Redesigning a minibinder against a LysR-type protein

The target is an HTH lysR-type domain-containing protein from Erysipelothrix.

Target sequence: MDLKKLNYFVALVEEGNFTRAARSLSVTQPALSWNVKYLEDVLSTQLVKRSTNGIEITKAGEMLYNGAKELLQEADELKKSVSKVGLQK

Starting minibinder: SEEEDEDEDEEAEELADALVKNPSLFRLIVRKYGPEVAREFARVLFILAQDEDVKRYSKEDFIELFFEIGEEIGIPDDRIIEALAKSFYKKLRQ

In silico complex, binder last:
């Protein structure tokens, strides 16, 4: 389980649709679907269900979404902090 | 050489067909790439076979996906990966 797969899952949940999420990430829909399904297999639980007009997030999916958002935000803050040190005179 | 490249392409296609049609040939992948690689690839095939939307993806999408998967699981030979992608794509449409 890596940050790329977590980012893909977060984008899927926020877009609510595989096609839109894949487009926003600039990846193919098979790549997005694969990475989400791999997470489900590793975690031994379903994270999302397909519906007629998008997705439905499971309880496990909601837990992962909230945790993944925190991890990605902390990674981004670390990047900003390191860059800010380089800008200080 | 080109002769070696043709032999490798043919071998890759045979291996892909065997994995899709006959899981007992899974052991051949174990011999070439090791047991962890073979297990991860079998996981890939199982996951993709269960996805009803996967049948709607283009051949080019499958090839691109399999290149990504190959790097992740340790099958570095692009010709083998491309052959596996093409074989699986054909199988899904039967």
């Amino acid at each position: 389980m890596d940050l790329k797969k977590l980012n893909y899952f977060v984008a899927l949940v926020e877009e609510g649709n595989f096609t839109r999420a894949a487009r926003s990430l600039s990846v193919t829909q098979p790549a997005l679907s694969w990475n989400v399904k791999y997470l489900e297999d590793v975690l031994s639980t379903q994270l999302v269900k397909r519906s007629t007009n998008g997705i439905e997030i499971t309880k496990a999916g909601e837990m992962l979404y909230n945790g993944a958002k925190e991890l990605l935000q902390e990674a981004d803050e670390l990047k900003k902090s390191v860059s800010k040190v380089g800008l200080q005179k | 050489s080109e002769e070696e490249d043709e032999d490798e392409d043919e071998e890759a296609e045979e291996l892909a067909d065997a994995l899709v049609k006959n899981p007992s040939l899974f052991r051949l992948i174990v011999r070439k790439y090791g047991p962890e690689v073979a297990r991860e690839f079998a996981r890939v095939l199982f996951i993709l076979a269960q996805d009803e939307d996967v049948k709607r993806y283009s051949k080019e999408d499958f090839i691109e996906l399999f290149f990504e998967i190959g790097e992740e699981i340790g099958i570095p030979d692009d010709r083998i990966i491309e052959a596996l992608a093409k074989s699986f794509y054909k199988k899904l449409r039967q």

All structures and outcomes described here are computed predictions, and none has been measured.

What does Glu64→Thr/Ile69→Leu do to the starting design, our first parent? Both positions lie in the binder's fourth helix, where Glu64 grazes the target's Thr28 and Ile69 rests against its Trp34.

Result: The candidate comes out behind in the prediction and has no reliable placement on the target. Leucine is as hydrophobic as isoleucine, so shape may matter here, though the threonine could equally be responsible.

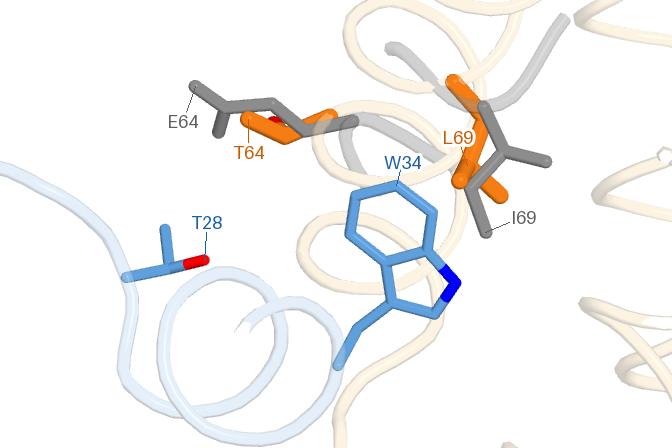
Glu64→Thr/Ile69→Leu near Thr28 and Trp34, with old side chains in gray, new ones in orange and target residues in blue. Only one of the repeated predictions is pictured each time, with dashes for its possible hydrogen bonds; the text follows the consensus of the predictions, so the two can differ.

How does Arg43→Tyr/Glu68→Gln fare? Arg43, in the binder's third helix, lies against target Tyr38 and forms a salt bridge with Asp41. Glu68, in the fourth, pairs with target Lys4.

Result: These substitutions are expected to hurt, and the binding pose becomes uncertain. Both replace a charged side chain with a neutral one, probably giving up favorable pairings with the target.

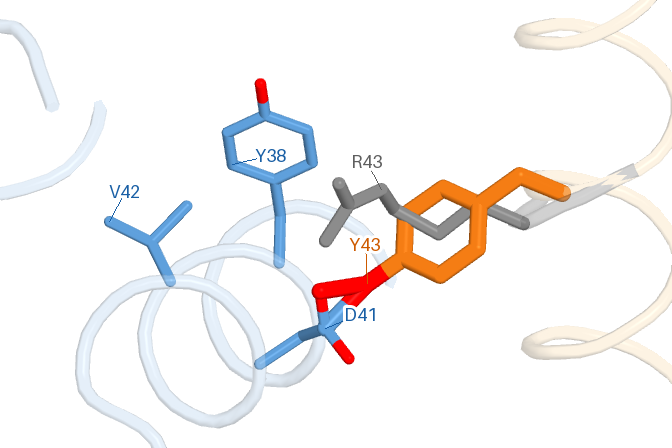
Arg43→Tyr with target Tyr38, Asp41 and Val42.

What about Tyr57→Val/Glu68→Leu? The binder's Tyr57 sits in a loop and leans on target Pro30, while Glu68 holds its salt bridge to Lys4.

Result: The parent stays ahead in the prediction, and the candidate finds no dependable pose. Valine may be too short to cover the proline, and leucine cannot pair with lysine, but the two effects cannot be separated.

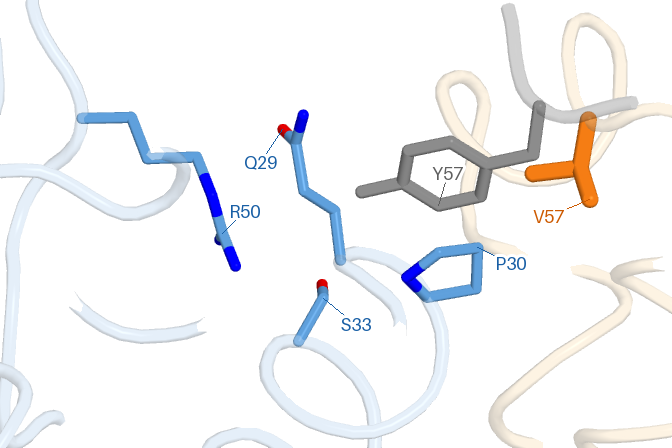
Tyr57→Val with target Gln29, Pro30, Ser33 and Arg50.

What happens with Glu11→Arg/Glu72→Thr? Glu11 is a binder loop residue without a lasting target contact. Glu72, in the fourth helix, forms salt bridges with target Lys4 and Lys5.

Result: This candidate comes out ahead in the prediction and becomes the parent. Thr72 hydrogen-bonds to Lys5 and nestles against Lys5, Trp34 and Tyr38, while the binder's Glu71 picks up a salt bridge to Lys4. Some packing is lost, including binder Val44 on Trp34, Asp51 on Lys37 and Leu65 on Ala31. Threonine's hydroxyl and methyl plausibly suit this partly polar, partly aromatic spot. Arg11 makes no lasting contact, though an indirect contribution remains possible.

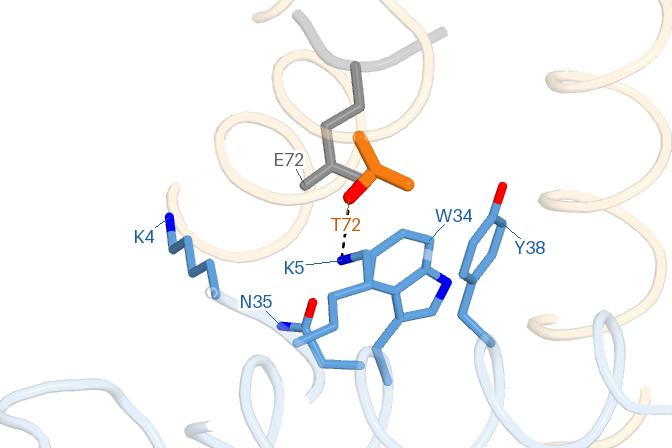
Glu72→Thr with target Lys4, Lys5, Trp34, Asn35 and Tyr38.

What is the effect of Leu65→Glu alone? In the new parent, this fourth-helix leucine sits against the target's Trp34.

Result: It is expected to hurt badly, leaving no trustworthy pose. The likely reason is that a carboxylate pressed against the tryptophan would lose water without gaining a charged partner.

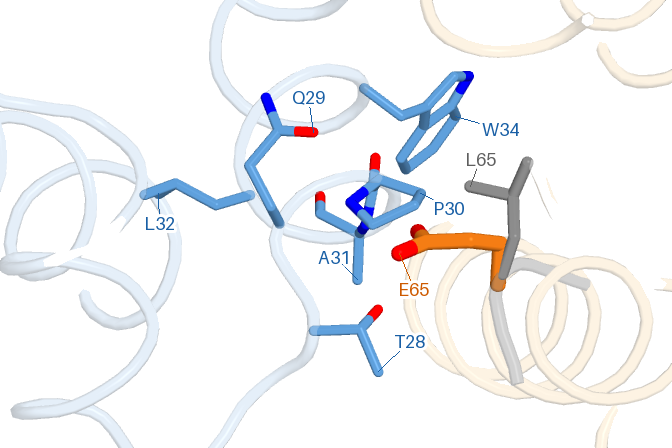
Leu65→Glu laid onto the parent's pose, near target Pro30, Ala31 and Trp34.

Where does Glu40→Lys/Glu68→Arg land? The binder's Glu40, in the third helix, hydrogen-bonds to target Tyr38. Glu68 now hydrogen-bonds to target Asn35 as well as pairing with Lys4.

Result: The candidate falls far behind in the prediction, and its position on the target is unresolved. Arg68 would bring a positive charge toward Lys4, a plausible source of repulsion, although Lys40's share is unknown.

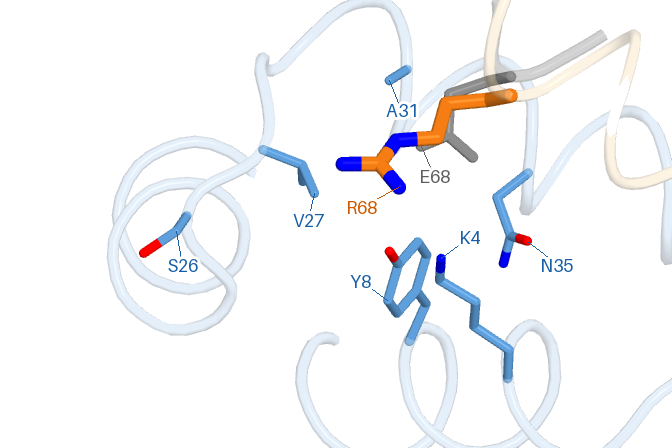
Glu68→Arg with target Lys4, Tyr8, Ala31 and Asn35.

How does the binder respond to Leu48→Ala/Asp61→Arg? Leu48, in the third helix, only brushes target Trp34. Asp61, in the fourth, rests on target Pro30.

Result: The pair is expected to hurt a great deal, and no convincing pose emerges. A long, positive arginine may fit poorly beside the proline, and shrinking Leu48 could loosen the binder's own packing.

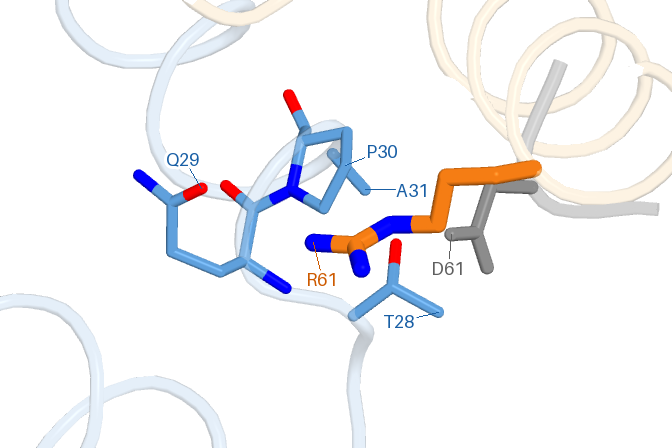
Asp61→Arg laid onto the parent's pose, near target Thr28, Gln29, Pro30 and Ala31.

And Glu40→Val/Asp61→Lys? These replace the binder's hydrogen-bond partner for target Tyr38 and the aspartate beside target Pro30.

Result: The prediction puts this candidate far behind, without a settled pose. Valine's side chain cannot hydrogen-bond and is a modest helix former, while lysine changes both length and charge at position 61. Either could matter.

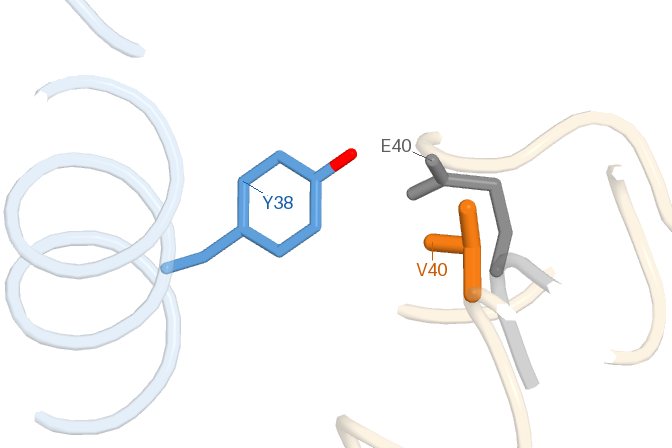
Glu40→Val laid onto the parent's pose, beside target Tyr38.

What does Glu68→Tyr do by itself? The binder's glutamate engages target Lys4 through charge and Asn35 through a hydrogen bond.

Result: It comes out behind in the prediction. Tyr68 keeps a hydrogen bond to Asn35 and lies against target Tyr8, Ala31 and Trp34, and binder Val44 regains contact with Trp34. The salt bridge is gone, however, as it must be with glutamine, leucine or arginine here. That suggests the charge is worth more than the added packing.

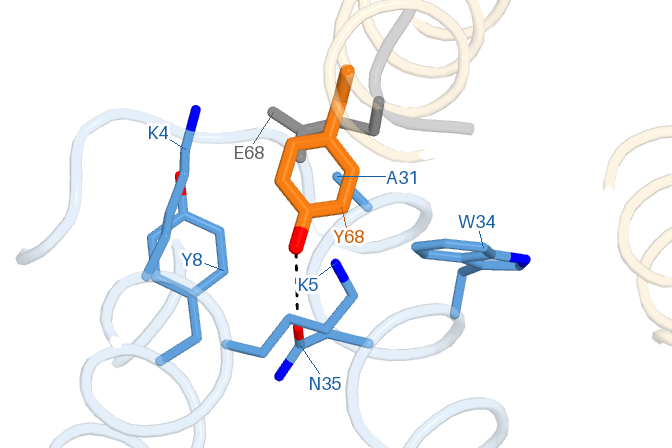
Glu68→Tyr with target Lys4, Tyr8, Ala31, Trp34 and Asn35.

What comes of Ile69→Ser? This isoleucine is part of the binder's fourth-helix surface facing target Trp34.

Result: The substitution is expected to hurt severely, and the binder can no longer be placed with confidence. Small, polar serine probably leaves the ring poorly covered. The earlier leucine candidate also trailed, which is consistent with a need for isoleucine's particular shape.

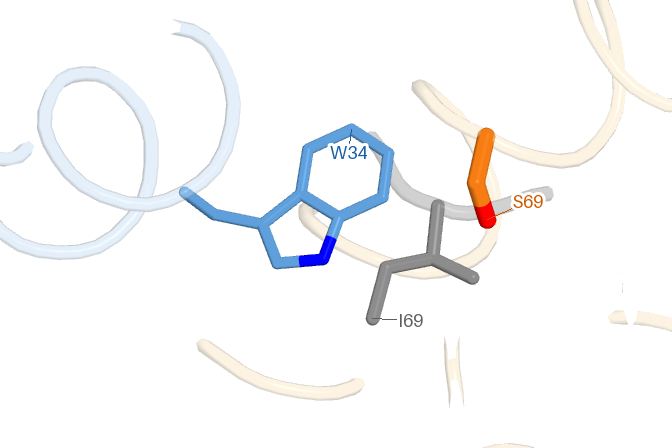
Ile69→Ser beside target Trp34.

How does Arg43→Lys/Asp61→Met compare with the parent? Binder Arg43 lies along target Tyr38, Asp41 and Val42 and forms a salt bridge with Asp41, while Asp61 meets Pro30.

Result: It ends up far behind in the prediction, with an uncertain pose. Lysine keeps the charge but lacks arginine's flat, hydrogen-bonding guanidinium group. That may count, as may methionine's length and lack of charge.

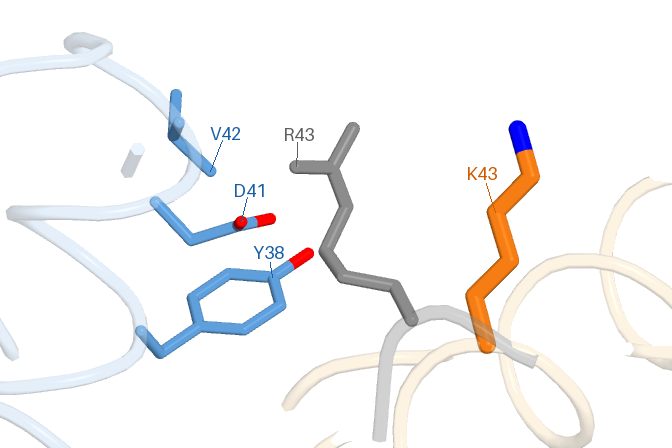
Arg43→Lys with target Tyr38, Asp41 and Val42.

What follows from Glu40→Ala/Ile47→Ala? Both are in the binder's third helix, Glu40 hydrogen-bonding to target Tyr38 and Ile47 fitting against Lys37, Tyr38 and Asp41.

Result: Together they are expected to hurt greatly, and no clear pose remains. Alanine probably cannot fill the space isoleucine occupies along the target helix, though the loss of Glu40's hydrogen bond is not tested separately.

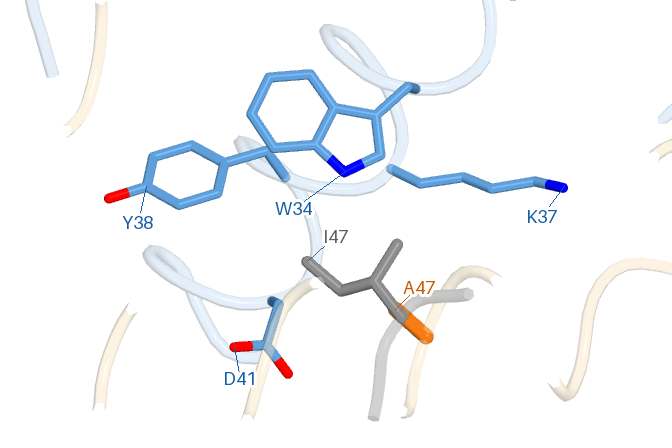
Ile47→Ala laid onto the parent's pose, near target Trp34, Lys37, Tyr38 and Asp41.

What about Arg43→Lys/Leu48→Ile? On the binder's third helix, Arg43 pairs with target Asp41, and Leu48 lies at the fringe of target Trp34.

Result: This candidate comes out behind in the prediction and lacks a reliable pose. Both candidates with Lys43 trail the parent, hinting that positive charge alone is insufficient, but each carries another substitution. Here, isoleucine's branching near the backbone might also disturb packing.

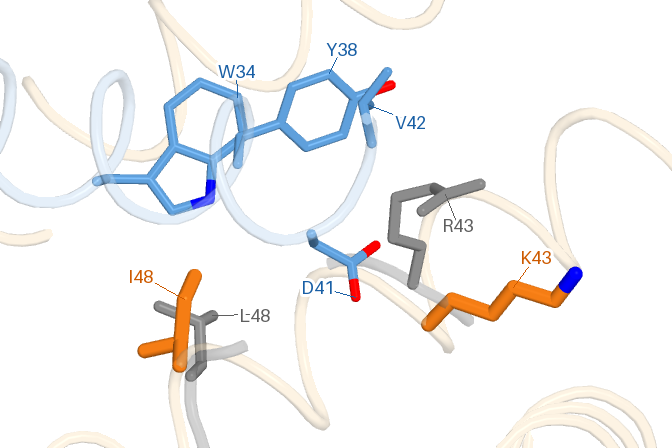
Arg43→Lys/Leu48→Ile with target Trp34, Tyr38, Asp41 and Val42.

How does Asp61→Gln fare alone? The aspartate is the binder's fourth-helix contact with target Pro30.

Result: It is expected to hurt. Gln61 makes only glancing contact with the proline. With the arginine, lysine and methionine candidates also behind, the position seems to prefer a short, acidic side chain, though the contacts do not show why charge would matter.

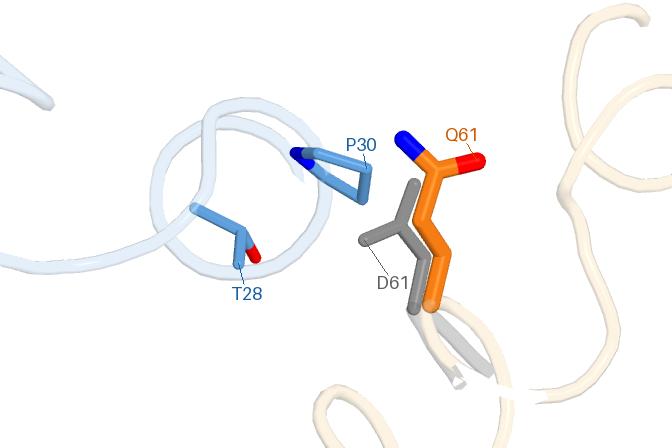
Asp61→Gln with target Thr28 and Pro30.

What does Val44→Ala do? This valine, in the binder's third helix, only skims target Trp34 in the parent.

Result: The candidate moves ahead in the prediction and is the new parent. Ala44 sits against Trp34, and its backbone hydrogen-bonds to that residue. The smaller side chain probably lets the ring approach the helix more closely. The gain comes even though Glu40 loses its hydrogen bond to Tyr38, and Arg43 its packing on Tyr38 and Asp41.

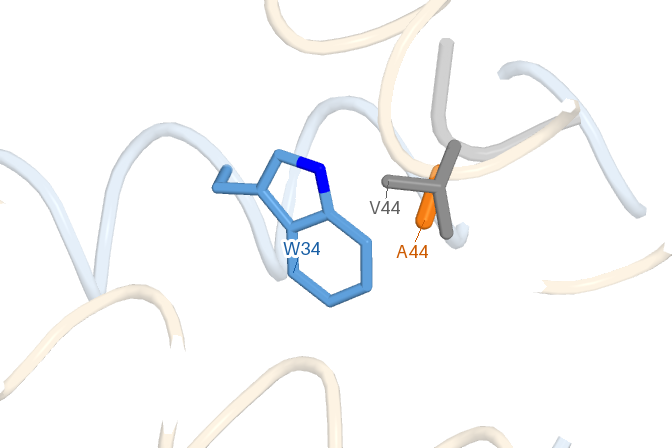
Val44→Ala beside target Trp34.

What is the effect of Glu40→Arg/Leu65→Val? The binder's Glu40 now scarcely reaches target Tyr38, while Leu65 lies against target Trp34.

Result: The pair is expected to help, and both substitutions carry forward. Val65 contacts Pro30 as well as Trp34, whereas Arg40 has no persistent target partner. Binder Leu48 settles onto Trp34, and Glu64 gains a hydrogen bond to Thr28 and packing on Ala31. Valine, unlike the earlier glutamate, stays nonpolar, and its smaller size may allow a closer fit. Still, the credit cannot be divided between the substitutions.

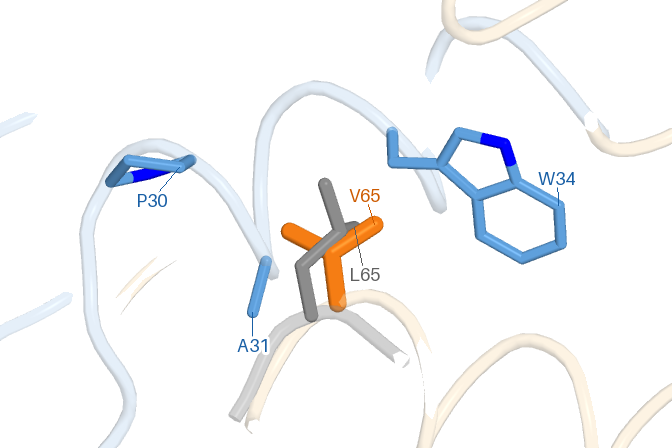
Leu65→Val with target Pro30, Ala31 and Trp34.

Where does Asp51→Arg/Asp61→Thr land? The binder's Asp51, in a loop, lightly touches target Ser33 and Lys37, and Asp61 still rests on Pro30.

Result: The candidate comes out far behind in the prediction. Thr61 keeps the proline contact, but Arg51 sits close to the target's like-charged Arg50, and Glu64 loses its hold on Thr28 and Ala31. Repulsion is a likely contributor, and removing the charge at position 61 may add to it.

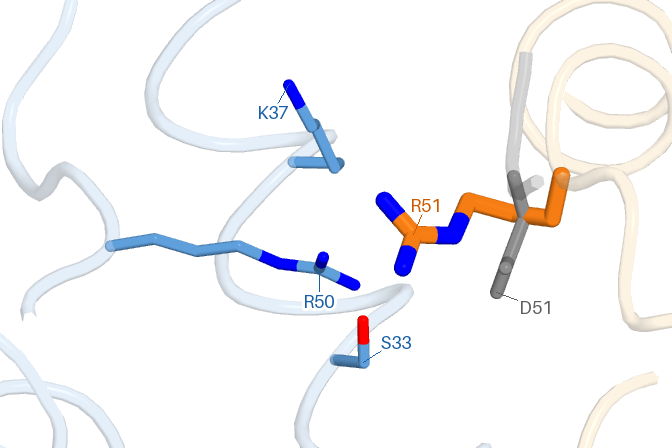
Asp51→Arg with target Ser33, Lys37 and Arg50.

The best design overall carries Glu11→Arg/Glu40→Arg/Val44→Ala/Leu65→Val/Glu72→Thr. It comes out far ahead of the starting design in the prediction, with a confidently modelled interface.

Final minibinder: SEEEDEDEDERAEELADALVKNPSLFRLIVRKYGPEVARRFARALFILAQDEDVKRYSKEDFIEVFFEIGETIGIPDDRIIEALAKSFYKKLRQ

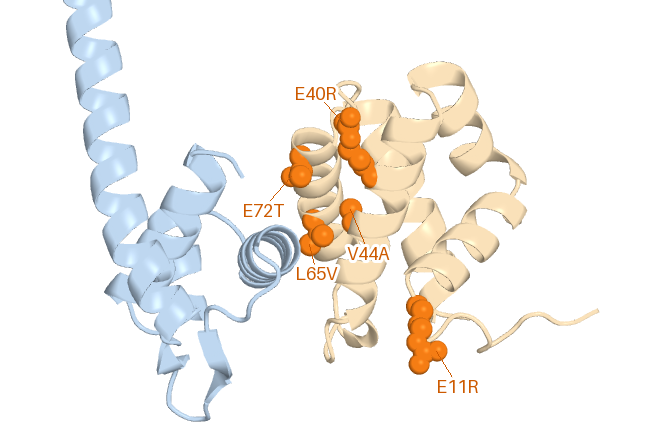
The final complex, with the target in pale blue, the binder in pale orange and side chains that differ from the start as orange spheres.

The predictions favor a binder whose third and fourth helices fit closely around the target's Trp34. That means a small alanine at binder position 44, a compact nonpolar valine at 65, and larger hydrophobic side chains at Ile47, Leu48 and Ile69. Thr72 suits the edge of this patch, combining aromatic packing with a hydrogen bond to target Lys5.

Around that center, the favored design matches the target's charges, with Arg43 facing Asp41 and both Glu68 and Glu71 facing Lys4. Binder Tyr57 and Asp61 cover target Pro30, and Glu64 hydrogen-bonds to Thr28. The predictions argue most directly against a negative charge at 65, a small polar residue at 69, and giving up the acids at 61 and 68. On the weaker evidence of paired substitutions, they also discourage shrinking Ile47, replacing Arg43 or placing a positive charge near the target's Lys4 or Arg50.